Q: The target is a bacterial GIY-YIG nuclease family protein: MANECIWTGASGKKYKYTIYAMDTDWNDVAGNYIFAKETSPHNWVAVYIGETESFKERLPNHNELPCVHRNGGTHIHAHTNSDSSARLEEEADLLADQGTPCNQ

The starting antibody Fv, numbered sequentially along each chain, is: VH: EVQLQQSGAEIVRSGASVKLSCAASGFTLDDYMMHWVKQRPEQGLEWIGWILAFSGFAAYAPKFQGKATMTADTSSNTAYLQLSRLTSEDTAVYFCNGMEDDIRSDLKDYWGQGTTLTVSS VL: DVLMTQTPLSLPVSLGDQASISCRSSQSLLADGGNSLLEWYLQKPGQSPKLLIYKASNRFSGVPDRFSGSGSGTDFTLKISRVEAEDLGVYYCFQSLQRPFTFGGGTKLEIK

The two are predicted to dock like this:
Amino acid sequence: MANECIWTGASGKKYKYTIYAMDTDWNDVAGNYIFAKETSPHNWVAVYIGETESFKERLPNHNELPCVHRNGGTHIHAHTNSDSSARLEEEADLLADQGTPCNQ
Amino acid sequence: EVQLQQSGAEIVRSGASVKLSCAASGFTLDDYMMHWVKQRPEQGLEWIGWILAFSGFAAYAPKFQGKATMTADTSSNTAYLQLSRLTSEDTAVYFCNGMEDDIRSDLKDYWGQGTTLTVSS
Amino acid sequence: DVLMTQTPLSLPVSLGDQASISCRSSQSLLADGGNSLLEWYLQKPGQSPKLLIYKASNRFSGVPDRFSGSGSGTDFTLKISRVEAEDLGVYYCFQSLQRPFTFGGGTKLEIK
Repeated sequence: MANECIWTGASGKKYKYTIYAMDTDWNDVAGNYIFAKETSPHNWVAVYIGETESFKERLPNHNELPCVHRNGGTHIHAHTNSDSSARLEEEADLLADQGTPCNQ
Repeated sequence: EVQLQQSGAEIVRSGASVKLSCAASGFTLDDYMMHWVKQRPEQGLEWIGWILAFSGFAAYAPKFQGKATMTADTSSNTAYLQLSRLTSEDTAVYFCNGMEDDIRSDLKDYWGQGTTLTVSS
Repeated sequence: DVLMTQTPLSLPVSLGDQASISCRSSQSLLADGGNSLLEWYLQKPGQSPKLLIYKASNRFSGVPDRFSGSGSGTDFTLKISRVEAEDLGVYYCFQSLQRPFTFGGGTKLEIK
């Protein structure tokens, strides 16, 4: 699918993300997100992995945006999830597998 | 037209298992968190859990751990609720509920019509 | 578990009356982002529940403006400014901050 990316956690679980521009006008919904760069067509590298109760409140002025820009992040991958425990479990699972320069 | 169509009423013996279905049309289950809700007469609503159809990942209320098993088949666009070792406590109406997981869309809230389960001795 | 207590259990009204329904949670429903994760549902006779209000005060799409939600933390109120026949049924509050997610016991809105 053209605007989707599947990320695999350390557990082997697969998570489906939709690809958005950095300047997207975000709704006030909860979910997981990844600041990412495209290293070749359809190949993405995670720069920062997070979760939030509100994309609208969190993403436009994210405190790691300077680091994300320095490391070549161009897009935000995201999906909604209203369950806080699930968002935290997914974030941890992905961070355990990914070397993200801006979560370090 | 968007809808969640649940399977028909069931009468099942105590101790048996049953598998209820919730088929989506007009949207793709992959994009939704699917909830299951139990309603006993005079006892209101209980949350059973949710499933993410793409991954099969699920969360259950502790009361339903070991009682309920949620699955999804993305090829048939259908979510399932299996209930095991049925007792009279399982006699209820079971609803499926889908919430859209698209960040750019308005919030969506879709409910199936409910499936009545009767557990007989 | 977060206990959700609704009052009253039954609310007889005349059409055109204002109605007010209370929901109280045993723990704060305030999430880190400042929203209270409290929803209101209406289940009309013979129907599935339908979302009315989310995040304590936001009306779901298509819900008439005579419905309003208020409150934060542990104390929440649903108000109907002028009750219509289509508003009759059972109202449930619901929290999704902490597993297991829980409903209130329901409030039946019915004609006197």

A: All structures and outcomes here are computed rather than measured, so real binding may differ.

Q: Heavy Ile103, in CDR-H3, nestles against target Tyr20, Trp26, Phe55, Ala78, His79 and Thr80, and makes a backbone hydrogen bond to Asn27. Heavy Asp106 grazes Asn27. Would you expect heavy I103T/D106P to help engagement?

A: No, it should hinder it badly, and no reliable pose emerges. Threonine may be too small and polar for that aromatic patch, though the proline could also contribute. The starting design remains the running best.

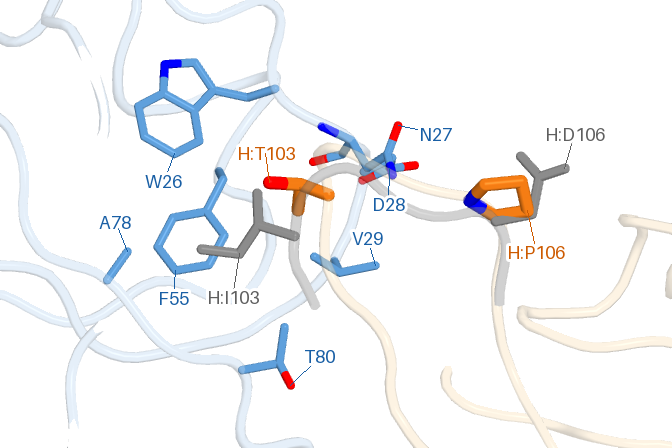
Heavy I103T/D106P is overlaid on the earlier pose near target Trp26, Asn27 and Phe55, with old side chains gray, new ones orange and target residues blue. Dashes in these pictures mark polar contacts in a single prediction; only those that persist from model to model count as bonds in the text.

Q: Heavy Asp30, in CDR-H1, forms a salt bridge with target Lys16. Heavy Asp101 rests on target Thr80, with a backbone hydrogen bond. Would heavy D30Q/D101L disrupt binding?

A: Yes, severe disruption is predicted, leaving no trustworthy pose. Both changes remove a negative charge, and this mutant cannot separate their effects. Neither is kept.

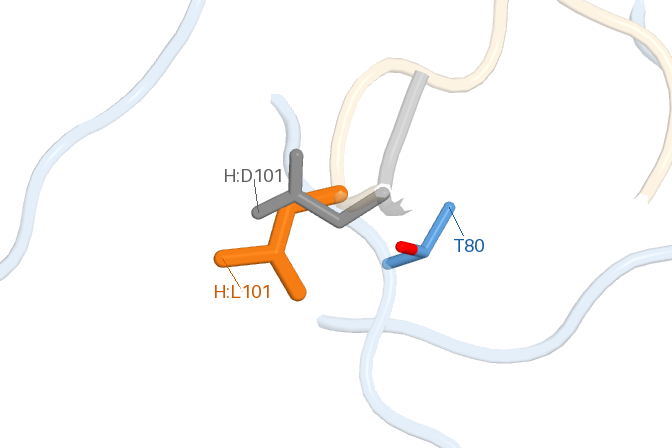
Heavy D101L is shown beside target Thr80.

Q: Does heavy D30Y alone, replacing that partner of target Lys16, give the target a stronger partner than the running best?

A: No, a roughly equivalent one is predicted, so it is not adopted. The tyrosine lies against Lys16, perhaps compensating for the lost salt bridge. A charge here seems dispensable.

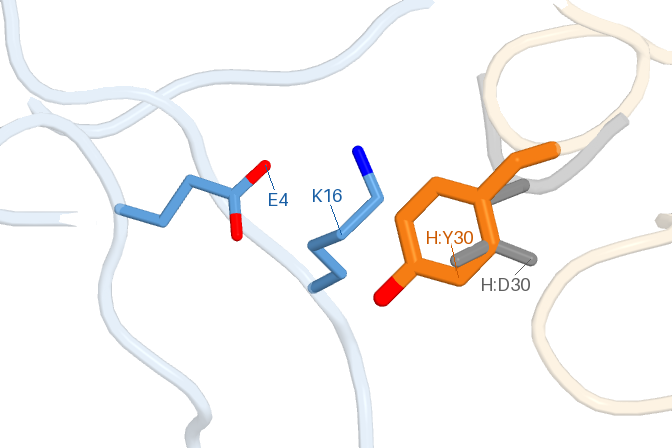
Heavy D30Y is shown with target Glu4 and Lys16.

Q: Heavy Ser105 makes a backbone hydrogen bond to target Asn27. Does heavy S105I make a better binder?

A: No, it is predicted to be much the same, and serine stays. The bond survives, as expected when it needs no particular side chain, while heavy Asp101 stops packing on target Thr80.

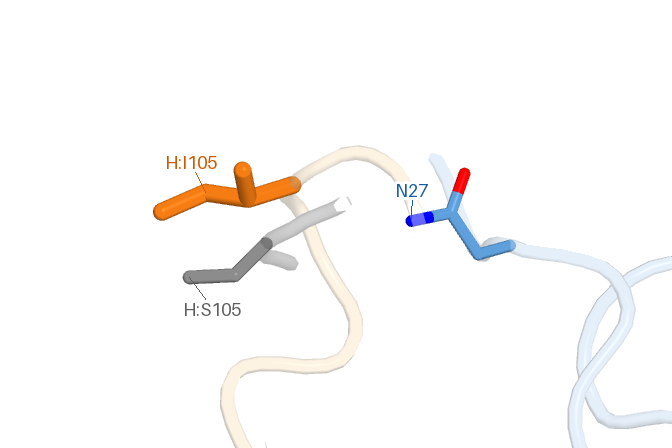
Heavy S105I is shown beside target Asn27.

Q: Would you expect heavy D101T, at the contact with target Thr80, to help engagement?

A: No, it should hinder it greatly, and the model cannot place the antibody with confidence. The Thr80 contacts don't explain such a loss. Since the leucine mutant also fares badly, the negative charge may matter, perhaps by shaping the loop. Aspartate stays.

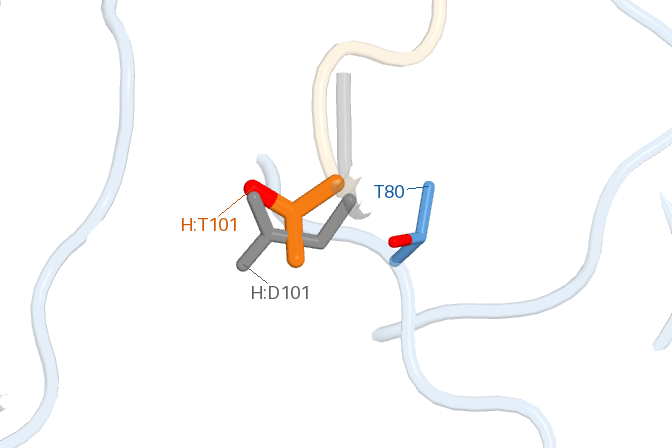
Heavy D101T is shown beside target Thr80.

Q: Light Arg99, in CDR-L3, forms salt bridges with target Asp83 and Glu89. Would light R99L disrupt binding?

A: Yes, predicted binding suffers heavily, with no dependable pose. Leucine offers those acidic residues neither charge nor hydrogen bonds, which is the likely cause. Arginine stays.

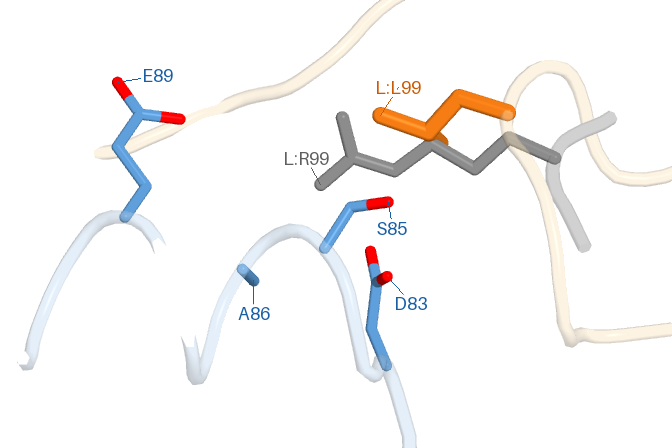
Light R99L is shown with target Asp83 and Glu89.

Q: Heavy Asp102 just brushes target Thr80, as light Gly33, in CDR-L1, does target Glu53. Does heavy D102P/light G33S give the target a stronger partner?

A: Yes, a stronger one is predicted, and it becomes the running best. The serine packs against Glu53, and the proline skims target Asn27, Val29 and Thr80, while heavy Asp101 loses its packing on Thr80. A stiffer CDR-H3, the added light-chain contact or both could be responsible.

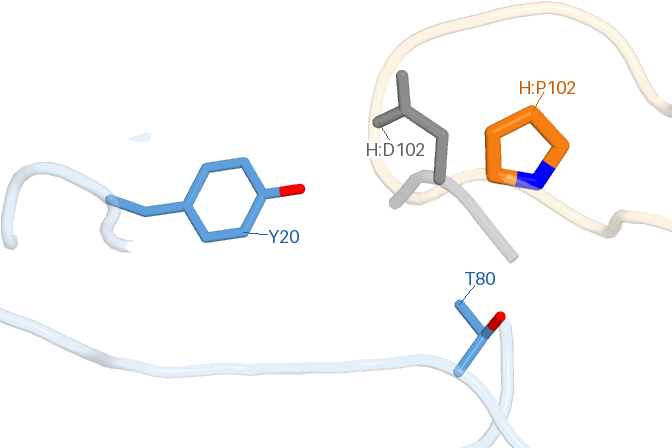
Heavy D102P is shown with target Tyr20 and Thr80.

Q: Light Arg99 now lies against target Asp83 and forms a salt bridge with it. Does light R99Y make a better binder?

A: No, a far worse one in the prediction, with no credible pose, so it is dropped. Tyrosine can donate a hydrogen bond, but that apparently cannot replace a positive charge.

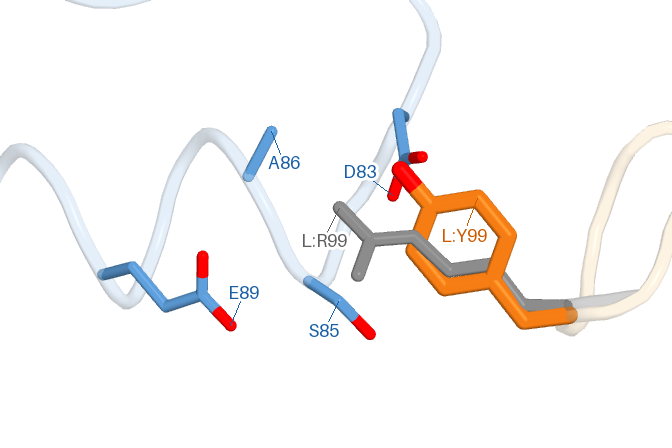
Light R99Y is overlaid on the earlier pose near target Asp83 and Glu89.

Q: Would you expect light R99F, at that same contact with target Asp83, to help engagement?

A: No, it should hinder it severely, and the pose is again uncertain. A nonpolar ring seems to suit this acidic spot no better than leucine does. Arginine is retained.

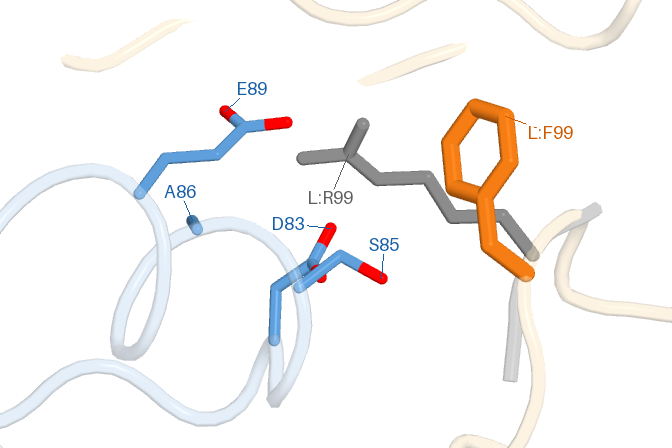
Light R99F is overlaid on the earlier pose beside target Asp83 and Glu89.

Q: Heavy Arg104 initially rests on target Tyr20 and Thr24, but in the running best it only grazes Asn27. Would heavy R104Q disrupt binding?

A: No, it enhances predicted binding and is carried forward. Glutamine settles against Tyr20 and Thr24, and heavy Phe57 gains contact with target Ala86 and Glu89. A shorter, neutral side chain may let the antibody seat more comfortably.

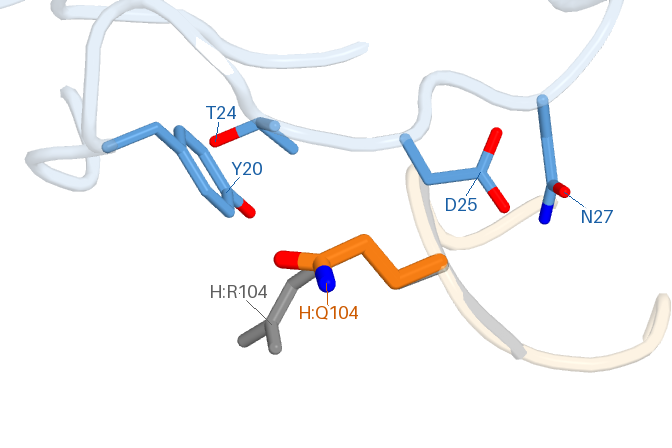
Heavy R104Q is shown with target Tyr20, Thr24 and Asn27.

Q: Heavy Ser105 still has its backbone bond to target Asn27. Does heavy S105G give the target a stronger partner?

A: Yes, the model favors it, making it the running best. The Asn27 bond persists and heavy Asp101 regains its backbone bond to target Thr80, although heavy Gln104 leaves target Tyr20. Since serine and isoleucine perform alike, glycine's backbone freedom may be what helps.

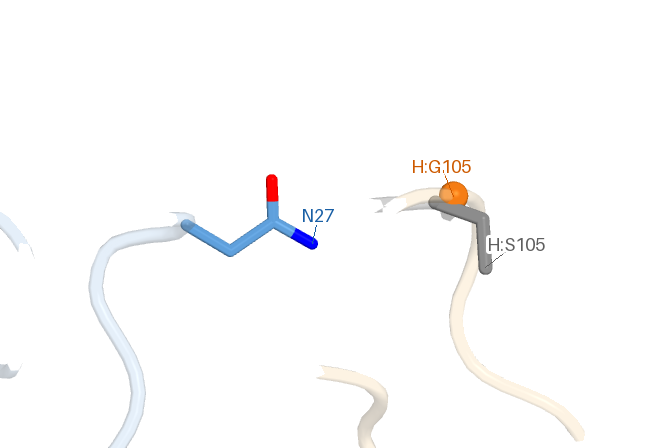
Heavy S105G is shown beside target Asn27.

Q: In CDR-H2, heavy Phe57 lies against target Lys13, Tyr15, Ala86 and Glu89, while heavy Ala58 has no steady contact. Heavy Asp101 touches target Val29 and keeps its Thr80 bond. Does heavy F57M/A58T/D101E make a better binder?

A: Yes, it is predicted to, and all three changes are kept. Methionine retains those contacts except Tyr15, threonine has no steady contact, and glutamate preserves aspartate's contacts and charge. Heavy Phe54 gains target Lys14 and Tyr15, and heavy Ser55 also reaches Tyr15. Meanwhile heavy Ile103 loses target Ala78, and light Arg99 stops packing on target Asp83 but keeps the salt bridge. Flexible methionine may let CDR-H2 settle closer, but no single change can be credited.

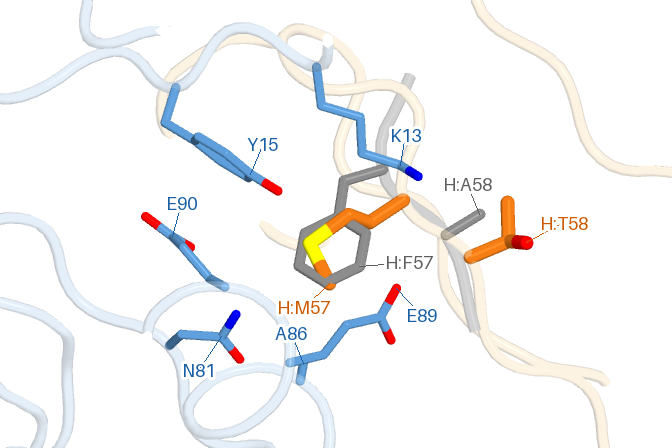
Heavy F57M/A58T is shown with target Lys13, Tyr15, Ala86 and Glu89.

Q: Heavy Asp106 now has no steady target contact, and light Phe101, in CDR-L3, rests against target Asp83. Would you expect heavy D106P/light F101Y to help engagement?

A: Yes, it should help, and this becomes the running best. Tyrosine hydrogen-bonds to Asp83, plausibly a better match for a carboxylate than a bare ring. Proline makes no steady contact but might contribute through loop shape. Its acceptance here points to I103T as the earlier problem, although the background differs.

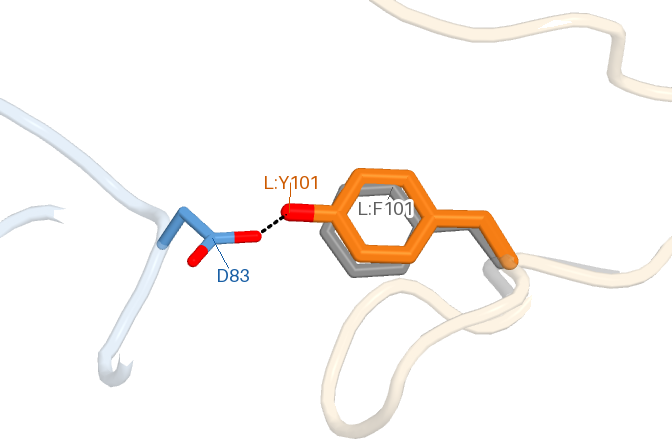
Light F101Y is shown beside target Asp83.

Q: Heavy Gly105 makes its backbone bond to target Asn27, light Ala31 grazes target Glu53, and light Arg99 pairs with target Asp83. Would heavy G105L with light A31Y/R99Q disrupt binding?

A: Yes, predicted binding is far worse, so none is kept. The pose shifts: tyrosine packs on Glu53 and glutamine hydrogen-bonds to Asp83, but leucine hardly reaches Asn27. Heavy Glu101 loses its target Val29 contact and Thr80 bond, and heavy Ile103 loses its Asn27 bond. Losing arginine's charge fits the other results at light 99, though either bulkier replacement could share the blame.

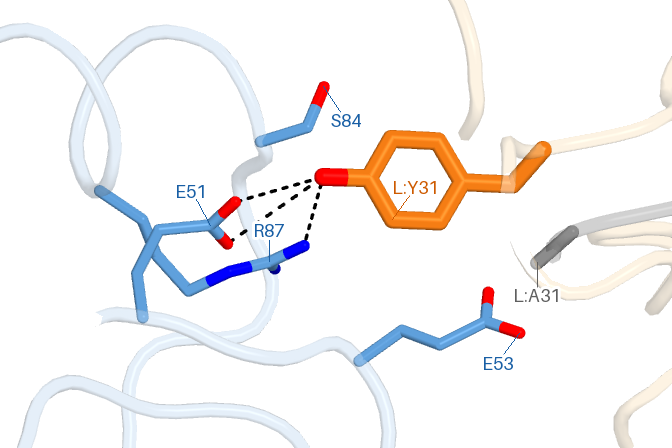
Light A31Y is shown with target Glu51, Glu53, Ser84 and Arg87.

Q: Heavy Gln104 rests on target Thr24. Does heavy Q104A give the target a stronger partner?

A: No, an about equivalent one is predicted, so glutamine stays. Alanine only brushes target Asn27, while heavy Met57 gains contact with target Glu90. The earlier benefit here may owe more to removing arginine than to glutamine's own contacts.

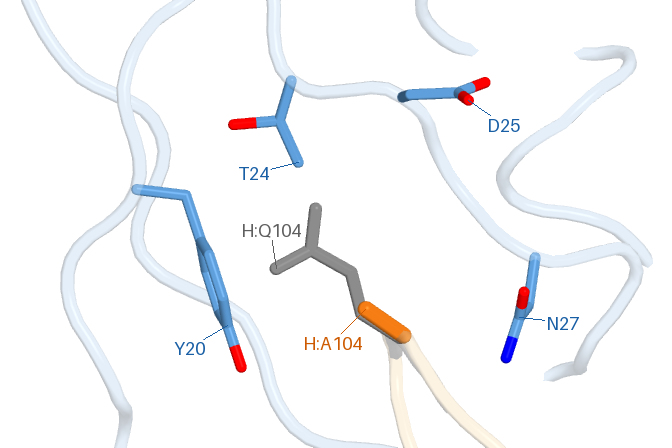
Heavy Q104A is shown with target Tyr20, Thr24 and Asn27.

Q: Which design is best overall?

A: The one carrying heavy F57M/A58T/D101E/D102P/R104Q/S105G/D106P and light G33S/F101Y. It is predicted to bind far better than the start, with a confidently modelled interface.

Its sequence is: VH: EVQLQQSGAEIVRSGASVKLSCAASGFTLDDYMMHWVKQRPEQGLEWIGWILAFSGMTAYAPKFQGKATMTADTSSNTAYLQLSRLTSEDTAVYFCNGMEEPIQGPLKDYWGQGTTLTVSS VL: DVLMTQTPLSLPVSLGDQASISCRSSQSLLADSGNSLLEWYLQKPGQSPKLLIYKASNRFSGVPDRFSGSGSGTDFTLKISRVEAEDLGVYYCFQSLQRPYTFGGGTKLEIK

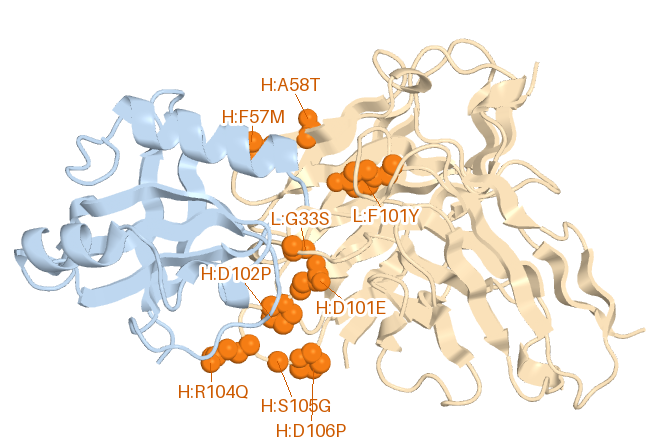
The final complex is shown with the target pale blue, the binder pale orange and side chains that differ from the start as orange spheres.

Q: What does this target want from a binder?

A: Around target Asp83, the predictions favor a positive charge from light Arg99, supported by hydrogen bonds from light Tyr101 and heavy Trp50.

In CDR-H3, they favor hydrophobic Ile103 against target Tyr20, Trp26 and Phe55, an acidic residue at heavy 101, and backbone bonds to target Asn27 and Thr80. Glutamine or alanine suits heavy 104, and glycine suits heavy 105. Prolines at heavy 102 and 106 are compatible, though neither is assessed alone.

Elsewhere, the favored design lays heavy Phe54 and Met57 along target Lys13 to Lys16, with Met57 also reaching Ala86 and Glu89, and sets light Ser33 against target Glu53. Heavy Asp30 and Asp31 pair with target Lys16, although heavy 30 also accepts tyrosine.

The predictions argue against neutral replacements at light 99 or heavy 101 and, less certainly, against a smaller polar residue at heavy 103.